# Designing a minibinder against ribonuclease VapC

The target was ribonuclease VapC from an unclassified Candidatus Omnitrophota bacterium, possibly just one domain of the protein.

Target sequence: MTFLDTNVILRYFVWDDPVKGERARRLFARIHAGRERVMTSVLVVAEVVWVAESQYGYPKVKLIELLQRFLNTPNLEIDRKDLLLAAVNLFELQPIDFIDAYHAVLMQTLGIQQIYSYDTDFDHVAGLRRIEP

Starting minibinder, 76 residues: MPKKMTPKQRKVYEKYKPYMNFLISLLTFVIGELGGVDPDDVDDEELEEAFKKDVKKVMPELTDEEIRVLFEILRQ

Predicted starting complex, target first:
Amino acid sequence: MTFLDTNVILRYFVWDDPVKGERARRLFARIHAGRERVMTSVLVVAEVVWVAESQYGYPKVKLIELLQRFLNTPNLEIDRKDLLLAAVNLFELQPIDFIDAYHAVLMQTLGIQQIYSYDTDFDHVAGLRRIEP
Amino acid sequence: MPKKMTPKQRKVYEKYKPYMNFLISLLTFVIGELGGVDPDDVDDEELEEAFKKDVKKVMPELTDEEIRVLFEILRQ
Repeated sequence: MTFLDTNVILRYFVWDDPVKGERARRLFARIHAGRERVMTSVLVVAEVVWVAESQYGYPKVKLIELLQRFLNTPNLEIDRKDLLLAAVNLFELQPIDFIDAYHAVLMQTLGIQQIYSYDTDFDHVAGLRRIEP
Repeated sequence: MPKKMTPKQRKVYEKYKPYMNFLISLLTFVIGELGGVDPDDVDDEELEEAFKKDVKKVMPELTDEEIRVLFEILRQ
């Protein structure tokens, strides 16, 4: 079992370094084949999305395509991957960023319906009530 | 990335240059999903067809010919 860090996933998502990208591709090929088992965290996934969007300008539709394929990679363990997959769906359907989509899914799972936030994007999420302090 | 390109390949590459990194990433996922540990173990016809389907899902403006040329560039 090996931990998969943000910068390795980024080379694979954004391909901004062909040498490191090819090394990451070979790693992911071994993971798909069951020759390696890896894990990562929700925080790493969130960072990958944020960097790809903010620094590399990936539009939402392309981010969602790569995210769905990444999260469905066999032999990749992520605690609460189910929340990440649901967050991708919400991210696609609503005008909110991925981190907010993850938190909305987390709240729904926990039965929490109210959020203190200045971000009016939460007003678009069914079943959530945004309040300001 | 290919070191040398034909004039046709260069024309398509320059048109879609801002998306090449995304297209490389997409192709590498498709290879893995088709069971390729080595990229050469995946049938090129099957890979191109899967790649075309997935590219059209997110970039429907691309023609079949443009996708075929992009696939050639990326497979080198």

The binder laid its first helix across a mostly helical patch of the target. Binder F22, S25, T28 and F29 faced a hydrophobic surface formed by target Y12, F13, W15, Y58 and L66. Binder E33 and D54 formed salt bridges with target R69, and K57, in the second helix, paired with target E65.

All structures and effects described here are predictions from a structural model, and none was verified by experiment. Each candidate was made from, and compared with, the best design so far, called the baseline. Mutations always refer to the binder.

1. F29D, D54W and V58A together gave a large predicted loss. The model could not place this candidate reliably, so its contacts are unknown. Binder F29 had rested among target Y12, F13, L66, R69 and F70, a mostly oily setting that probably suits a carboxylate poorly. The candidate also gave up the salt bridge to target R69 from position 54.

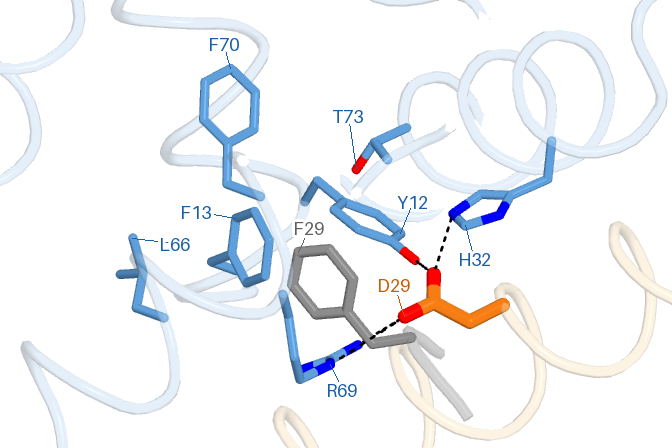
F29D near target Y12, F13, L66, R69 and F70, with the old side chain in gray, the new one in orange and target residues in blue. These views use one predicted model apiece and draw its polar contacts as dashes; a bond that most other predictions lack is treated as absent in the text.

2. The predicted effect of N21K, F29L and G32F was strongly negative, and no dependable binding mode emerged. Binder N21 had hydrogen-bonded to the backbone of target V14 and W15, and G32 to target H32. A rigid ring may have been hard to accommodate at position 32, but any of the mutations could have been responsible.

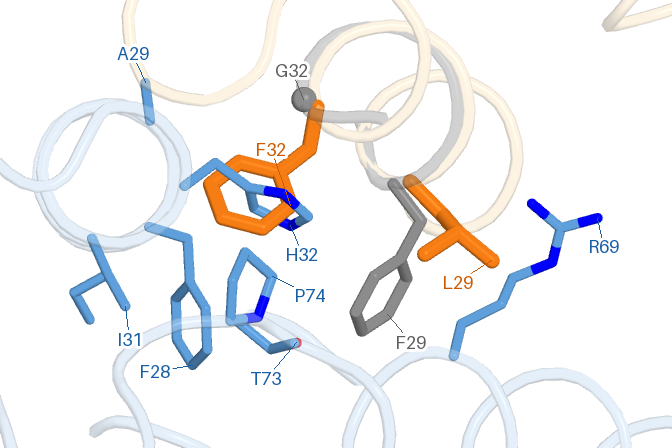
F29L and G32F overlaid on the earlier design's pose, near target F28, A29, H32 and R69.

3. With N21L, L26N and F29L, the candidate was expected to be a much weaker binder. Its placement was uncertain. Leucine cannot make the side-chain hydrogen bonds of binder N21, and asparagine offers less nonpolar surface to target R69 than L26 did.

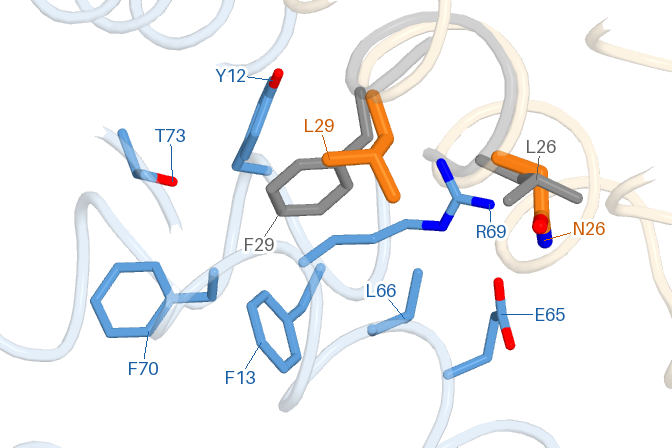
F29L and L26N overlaid on the earlier design's pose, near target Y12, F13, L66 and R69.

4. L26M, F29Y and D54E were predicted to be highly deleterious. Though chemically conservative, they left the model without a convincing complex. All replaced residues that had touched target R69, so their combined bulk may have crowded that spot.

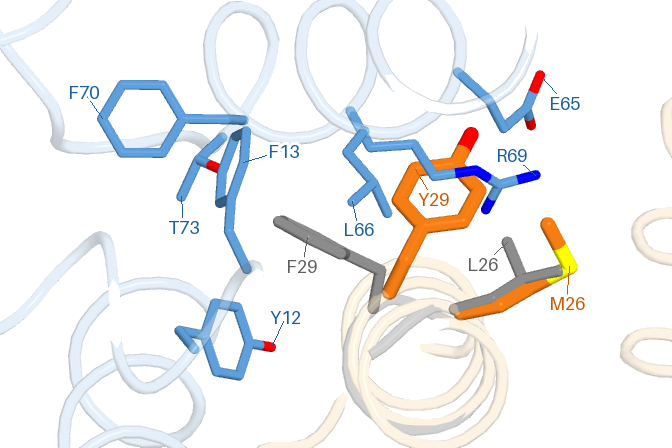
F29Y and L26M overlaid on the earlier design's pose, near target F13, L66, R69 and F70.

5. F29M alone brought a predicted gain and became the baseline. Methionine kept the contacts with target Y12, F13, L66 and R69 but not F70, and binder T28 lost its backbone hydrogen bond to target Y12. Those losses do not explain an improvement; perhaps a flexible hydrophobic chain fitted more comfortably than a ring.

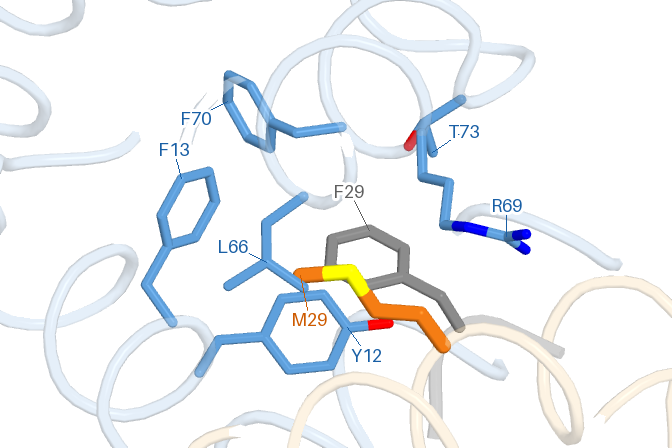
F29M among target Y12, F13, L66, R69 and F70.

6. I24Q was predicted to be neutral and was not kept. Glutamine lay against target W15 as isoleucine had, suggesting that this first-helix position did not need a fully hydrophobic side chain.

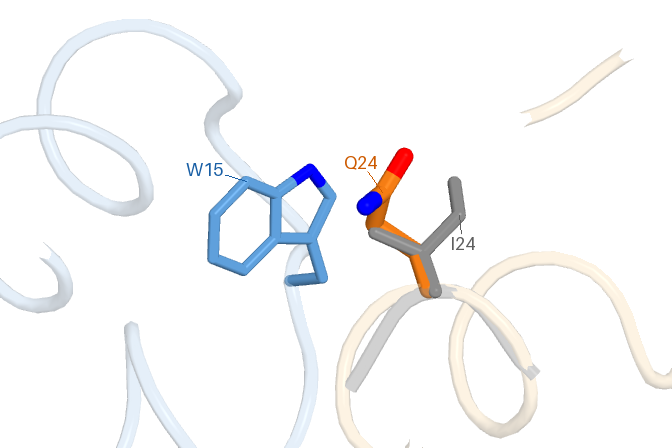
I24Q beside target W15.

7. For N21F, M29F and I73V, the predicted effect was heavily negative, with no trustworthy pose. Restoring phenylalanine at position 29 undid the earlier gain, while another ring replaced the small binder N21 beside target W15. Binder I73, in the third helix, had made no consistent target contact.

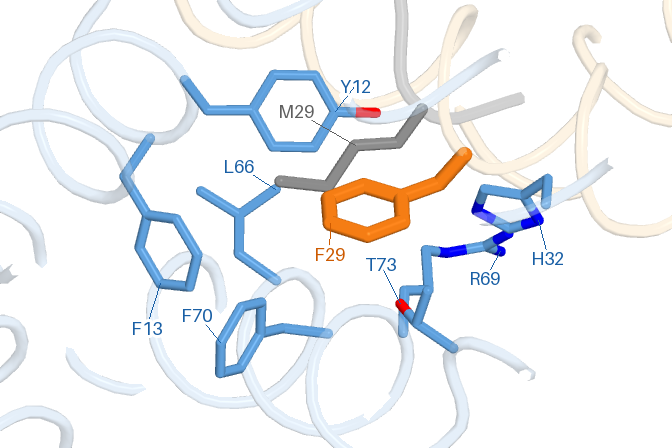
M29F near target Y12, F13, L66 and R69.

8. G32I produced a large predicted gain and was carried forward. In the baseline, glycine only grazed target H32, whereas isoleucine nestled against target Y12, F28, A29 and H32, apparently filling an empty hydrophobic space. Binder V37 also gained a backbone hydrogen bond to target R25, although binder D54 lost some packing against target R69.

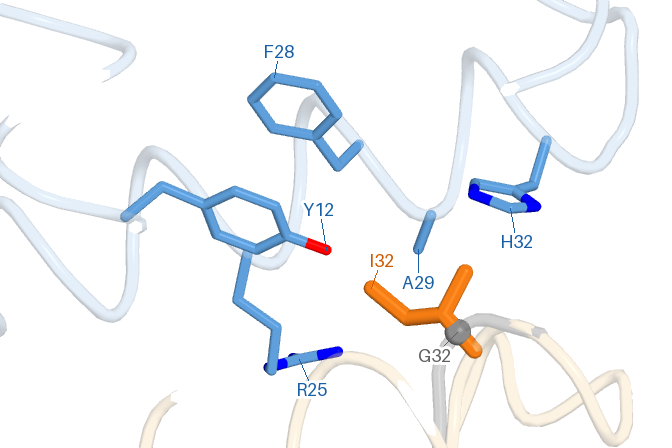
G32I among target Y12, R25, F28, A29 and H32.

9. V30I left predicted binding essentially unchanged, and the baseline stood. Both side chains merely brushed target R69, so the extra carbon seemingly had little to engage.

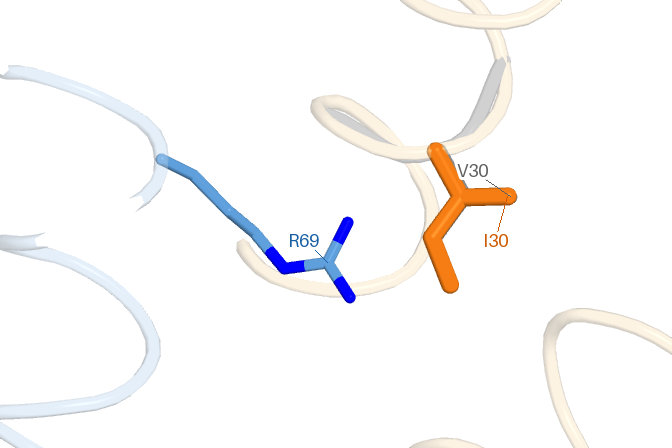
V30I near target R69.

10. The candidate with M29R, E33A and V37T was expected to be a far weaker binder. It could not be positioned with confidence. Arginine put a positive charge at a hydrophobic site next to target R69, while alanine removed binder E33's salt bridge to that residue, a plausibly unfavorable pairing.

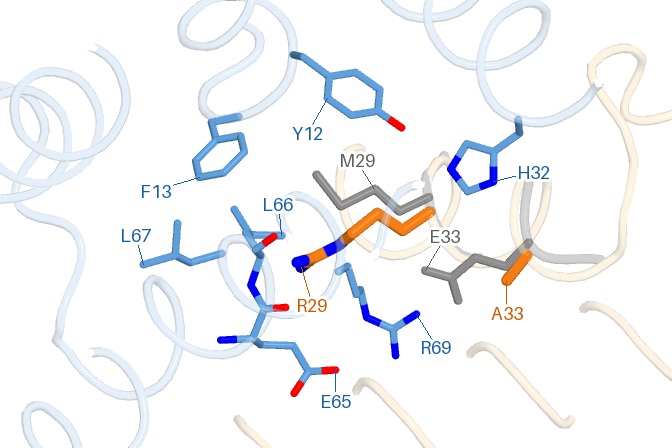
M29R and E33A overlaid on the earlier design's pose, near target Y12, F13, L66 and R69.

11. N21G, S25A and D54T were predicted to be beneficial, and all entered the baseline. Positions 21 and 25 gave up hydrogen bonds to the target backbone, though binder A25 still sat against target F13 and L66. Binder T54 traded a salt bridge with target R69 for a hydrogen bond and now touched target E65, whose charge had opposed the aspartate. Binder F22 also regained a backbone hydrogen bond to target Y58. Less repulsion and a snugger helix may have helped, but no mutation was tested alone.

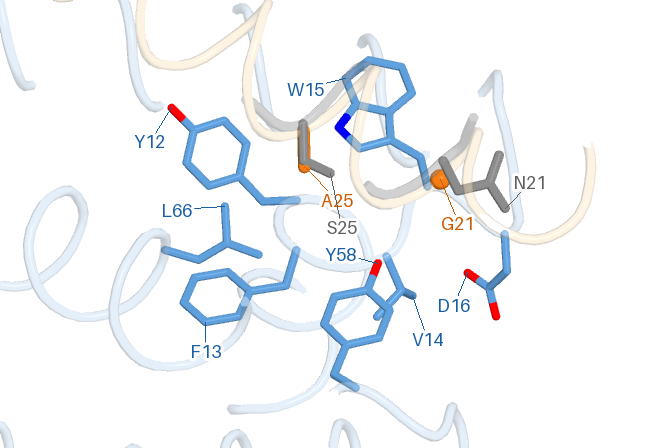
S25A and N21G near target F13, V14, W15, Y58 and L66.

12. A large predicted loss followed K17L, Y19D and V37A, and the binding mode was unresolved. Binder K17 had no stable target contact, Y19 only skimmed target K62, and V37 lightly met target R25, A29, A33 and R35. Such faint contacts do not account for the result.

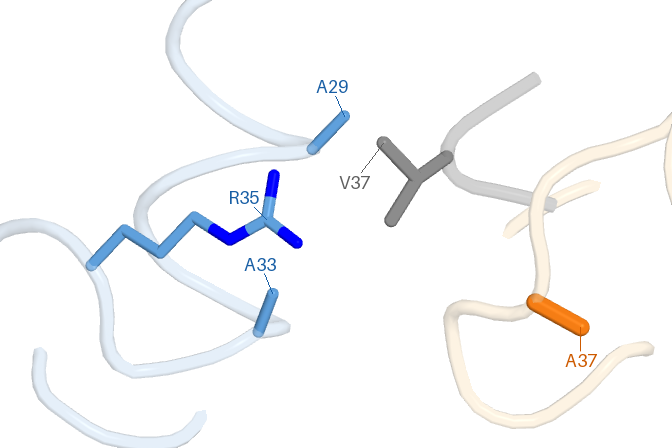
V37A overlaid on the earlier design's pose, near target A29, A33 and R35.

13. The predicted effect of Y19D, I24Q and P39A was positive, making this the new baseline. Binder D19 formed a salt bridge with target K62, and Q24 stayed against target W15. The loop lost proline's contact with target R25, but binder I32 now reached that arginine and V37 settled against target A29. The new charge pair was a plausible contributor, although Y19D had also been part of the previous candidate's loss.

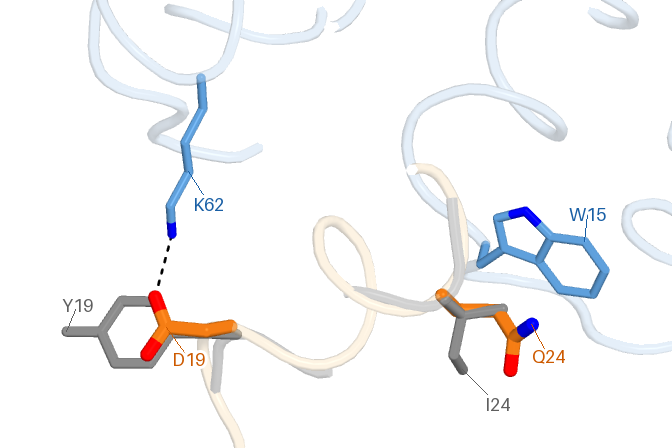
I24Q and Y19D with target W15 and K62.

14. F22Y, T28V and V37I were predicted to be deleterious. Tyrosine still met target Y58, K62 and L66, but exchanged the backbone hydrogen bond to Y58 for a bond to the backbone of K62. Valine preserved the contacts of binder T28. Binder A25, L26 and I32 lost touch with target L66, R69 and R25, respectively, suggesting a less well seated helix.

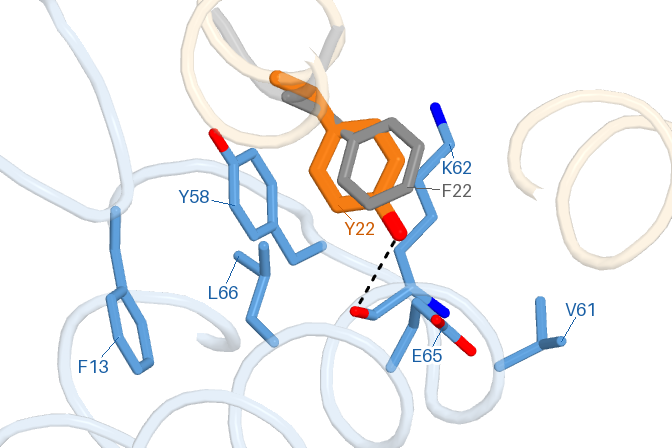
F22Y near target F13, Y58, K62 and L66.

15. Combining D19S, E33W and K57Q gave a much weaker predicted binder. Serine kept only a hydrogen bond to target K62, tryptophan spread over target H32, R69 and N72, and glutamine let go of target E65. Each position lost a salt bridge, and the new packing apparently could not compensate.

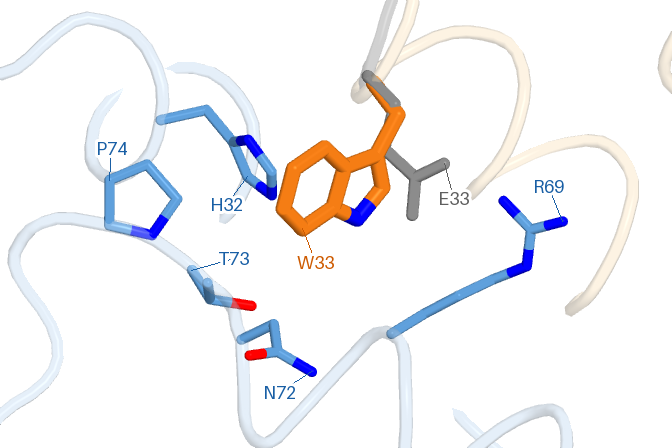
E33W near target H32, R69 and N72.

16. F22L, M29Q and M59F led to a steep predicted loss, with no reliable complex to inspect. The mutations removed the ring beside target Y58 and L66, put a polar amide by target Y12 and F13, and added bulk next to target K62. Disturbing both central hydrophobic residues was probably costly.

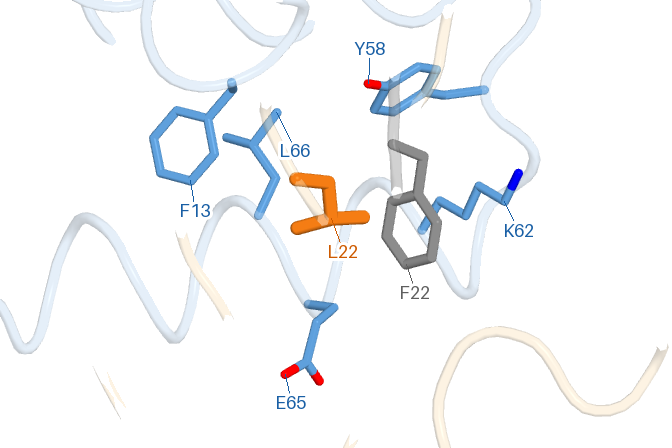
F22L near target F13, Y58, K62 and L66.

17. F22M on its own was expected to give a weaker binder. Methionine retained the contacts with target Y58 and K62 but no longer reached L66. Binder A25 also lost target L66, L26 shifted from target R69 toward E65 and L66, and V37 lost its hydrogen bond to target R25. The phenyl ring seemed to help hold the helix in position.

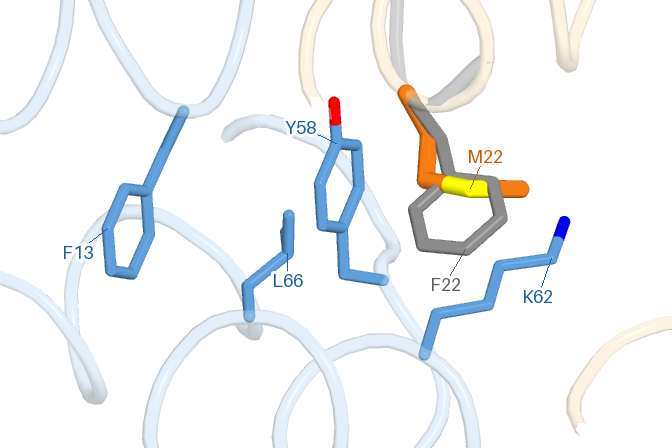
F22M near target F13, Y58, K62 and L66.

18. E33Q was neutral in the prediction and was not adopted. Glutamine still lay along target R69, with a hydrogen bond replacing the salt bridge, and binder I32 gained a backbone hydrogen bond to target H32. A polar partner for this arginine appeared to suffice.

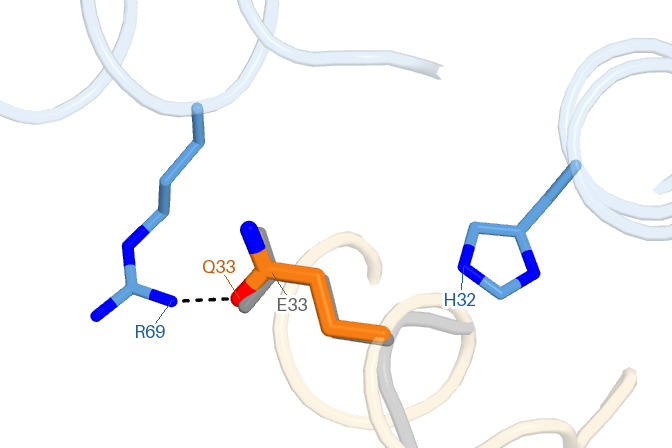
E33Q near target H32 and R69.

19. F22I, Q24E and L26A had a negative predicted effect. Isoleucine touched the same residues as phenylalanine but lacked the backbone hydrogen bond to target Y58, and alanine no longer reached target R69. Binder E24 gained a salt bridge to target R25, while K57 lost its bridge to target E65 and A25 lost contact with target L66. Looser central packing may have outweighed the new charge pair.

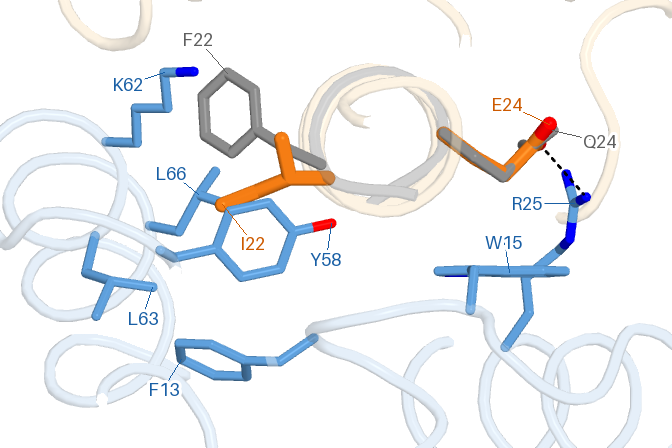
F22I and Q24E near target W15, R25, Y58, K62 and L66.

The best design was candidate 13, carrying Y19D, N21G, I24Q, S25A, F29M, G32I, P39A and D54T. Its interface was modelled with confidence, and it was expected to be a much stronger binder than the starting design.

Final sequence: MPKKMTPKQRKVYEKYKPDMGFLQALLTMVIIELGGVDADDVDDEELEEAFKKTVKKVMPELTDEEIRVLFEILRQ

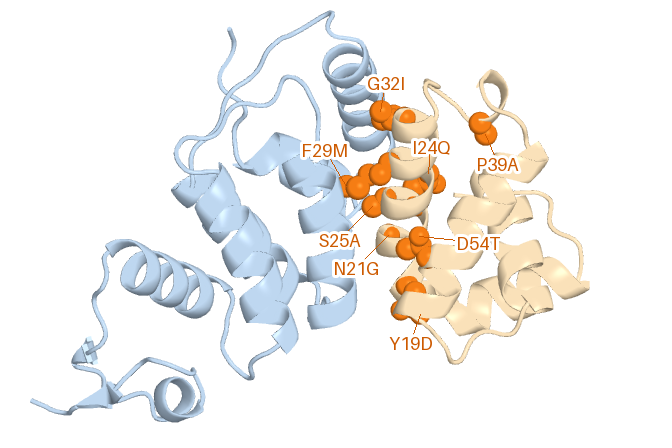
The final complex, with the target in pale blue, the binder in pale orange and side chains that differ from the start as orange spheres.

For this target, the predictions favored a hydrophobic stripe along the binder's first helix: phenylalanine at 22 against target Y58, K62 and L66, methionine at 29 against target Y12, F13, L66 and R69, and isoleucine at 32 against target Y12, F28, A29 and H32. Single mutations supported each choice. Small residues at binder positions 21 and 25 also suited the site, though they were only tested as part of a group.

Around that stripe, the model preferred polar partners for the target's charges: binder D19 for target K62, binder K57 for target E65, and binder T54 plus glutamate or glutamine at 33 for target R69. Positions 24 and 30 tolerated modest changes. The predictions argued against replacing binder F22, leaving position 32 without a side chain, or dropping several salt bridges together. Charged or polar residues at 29 and larger residues at 21 also appeared only in predicted losses, though always alongside other mutations.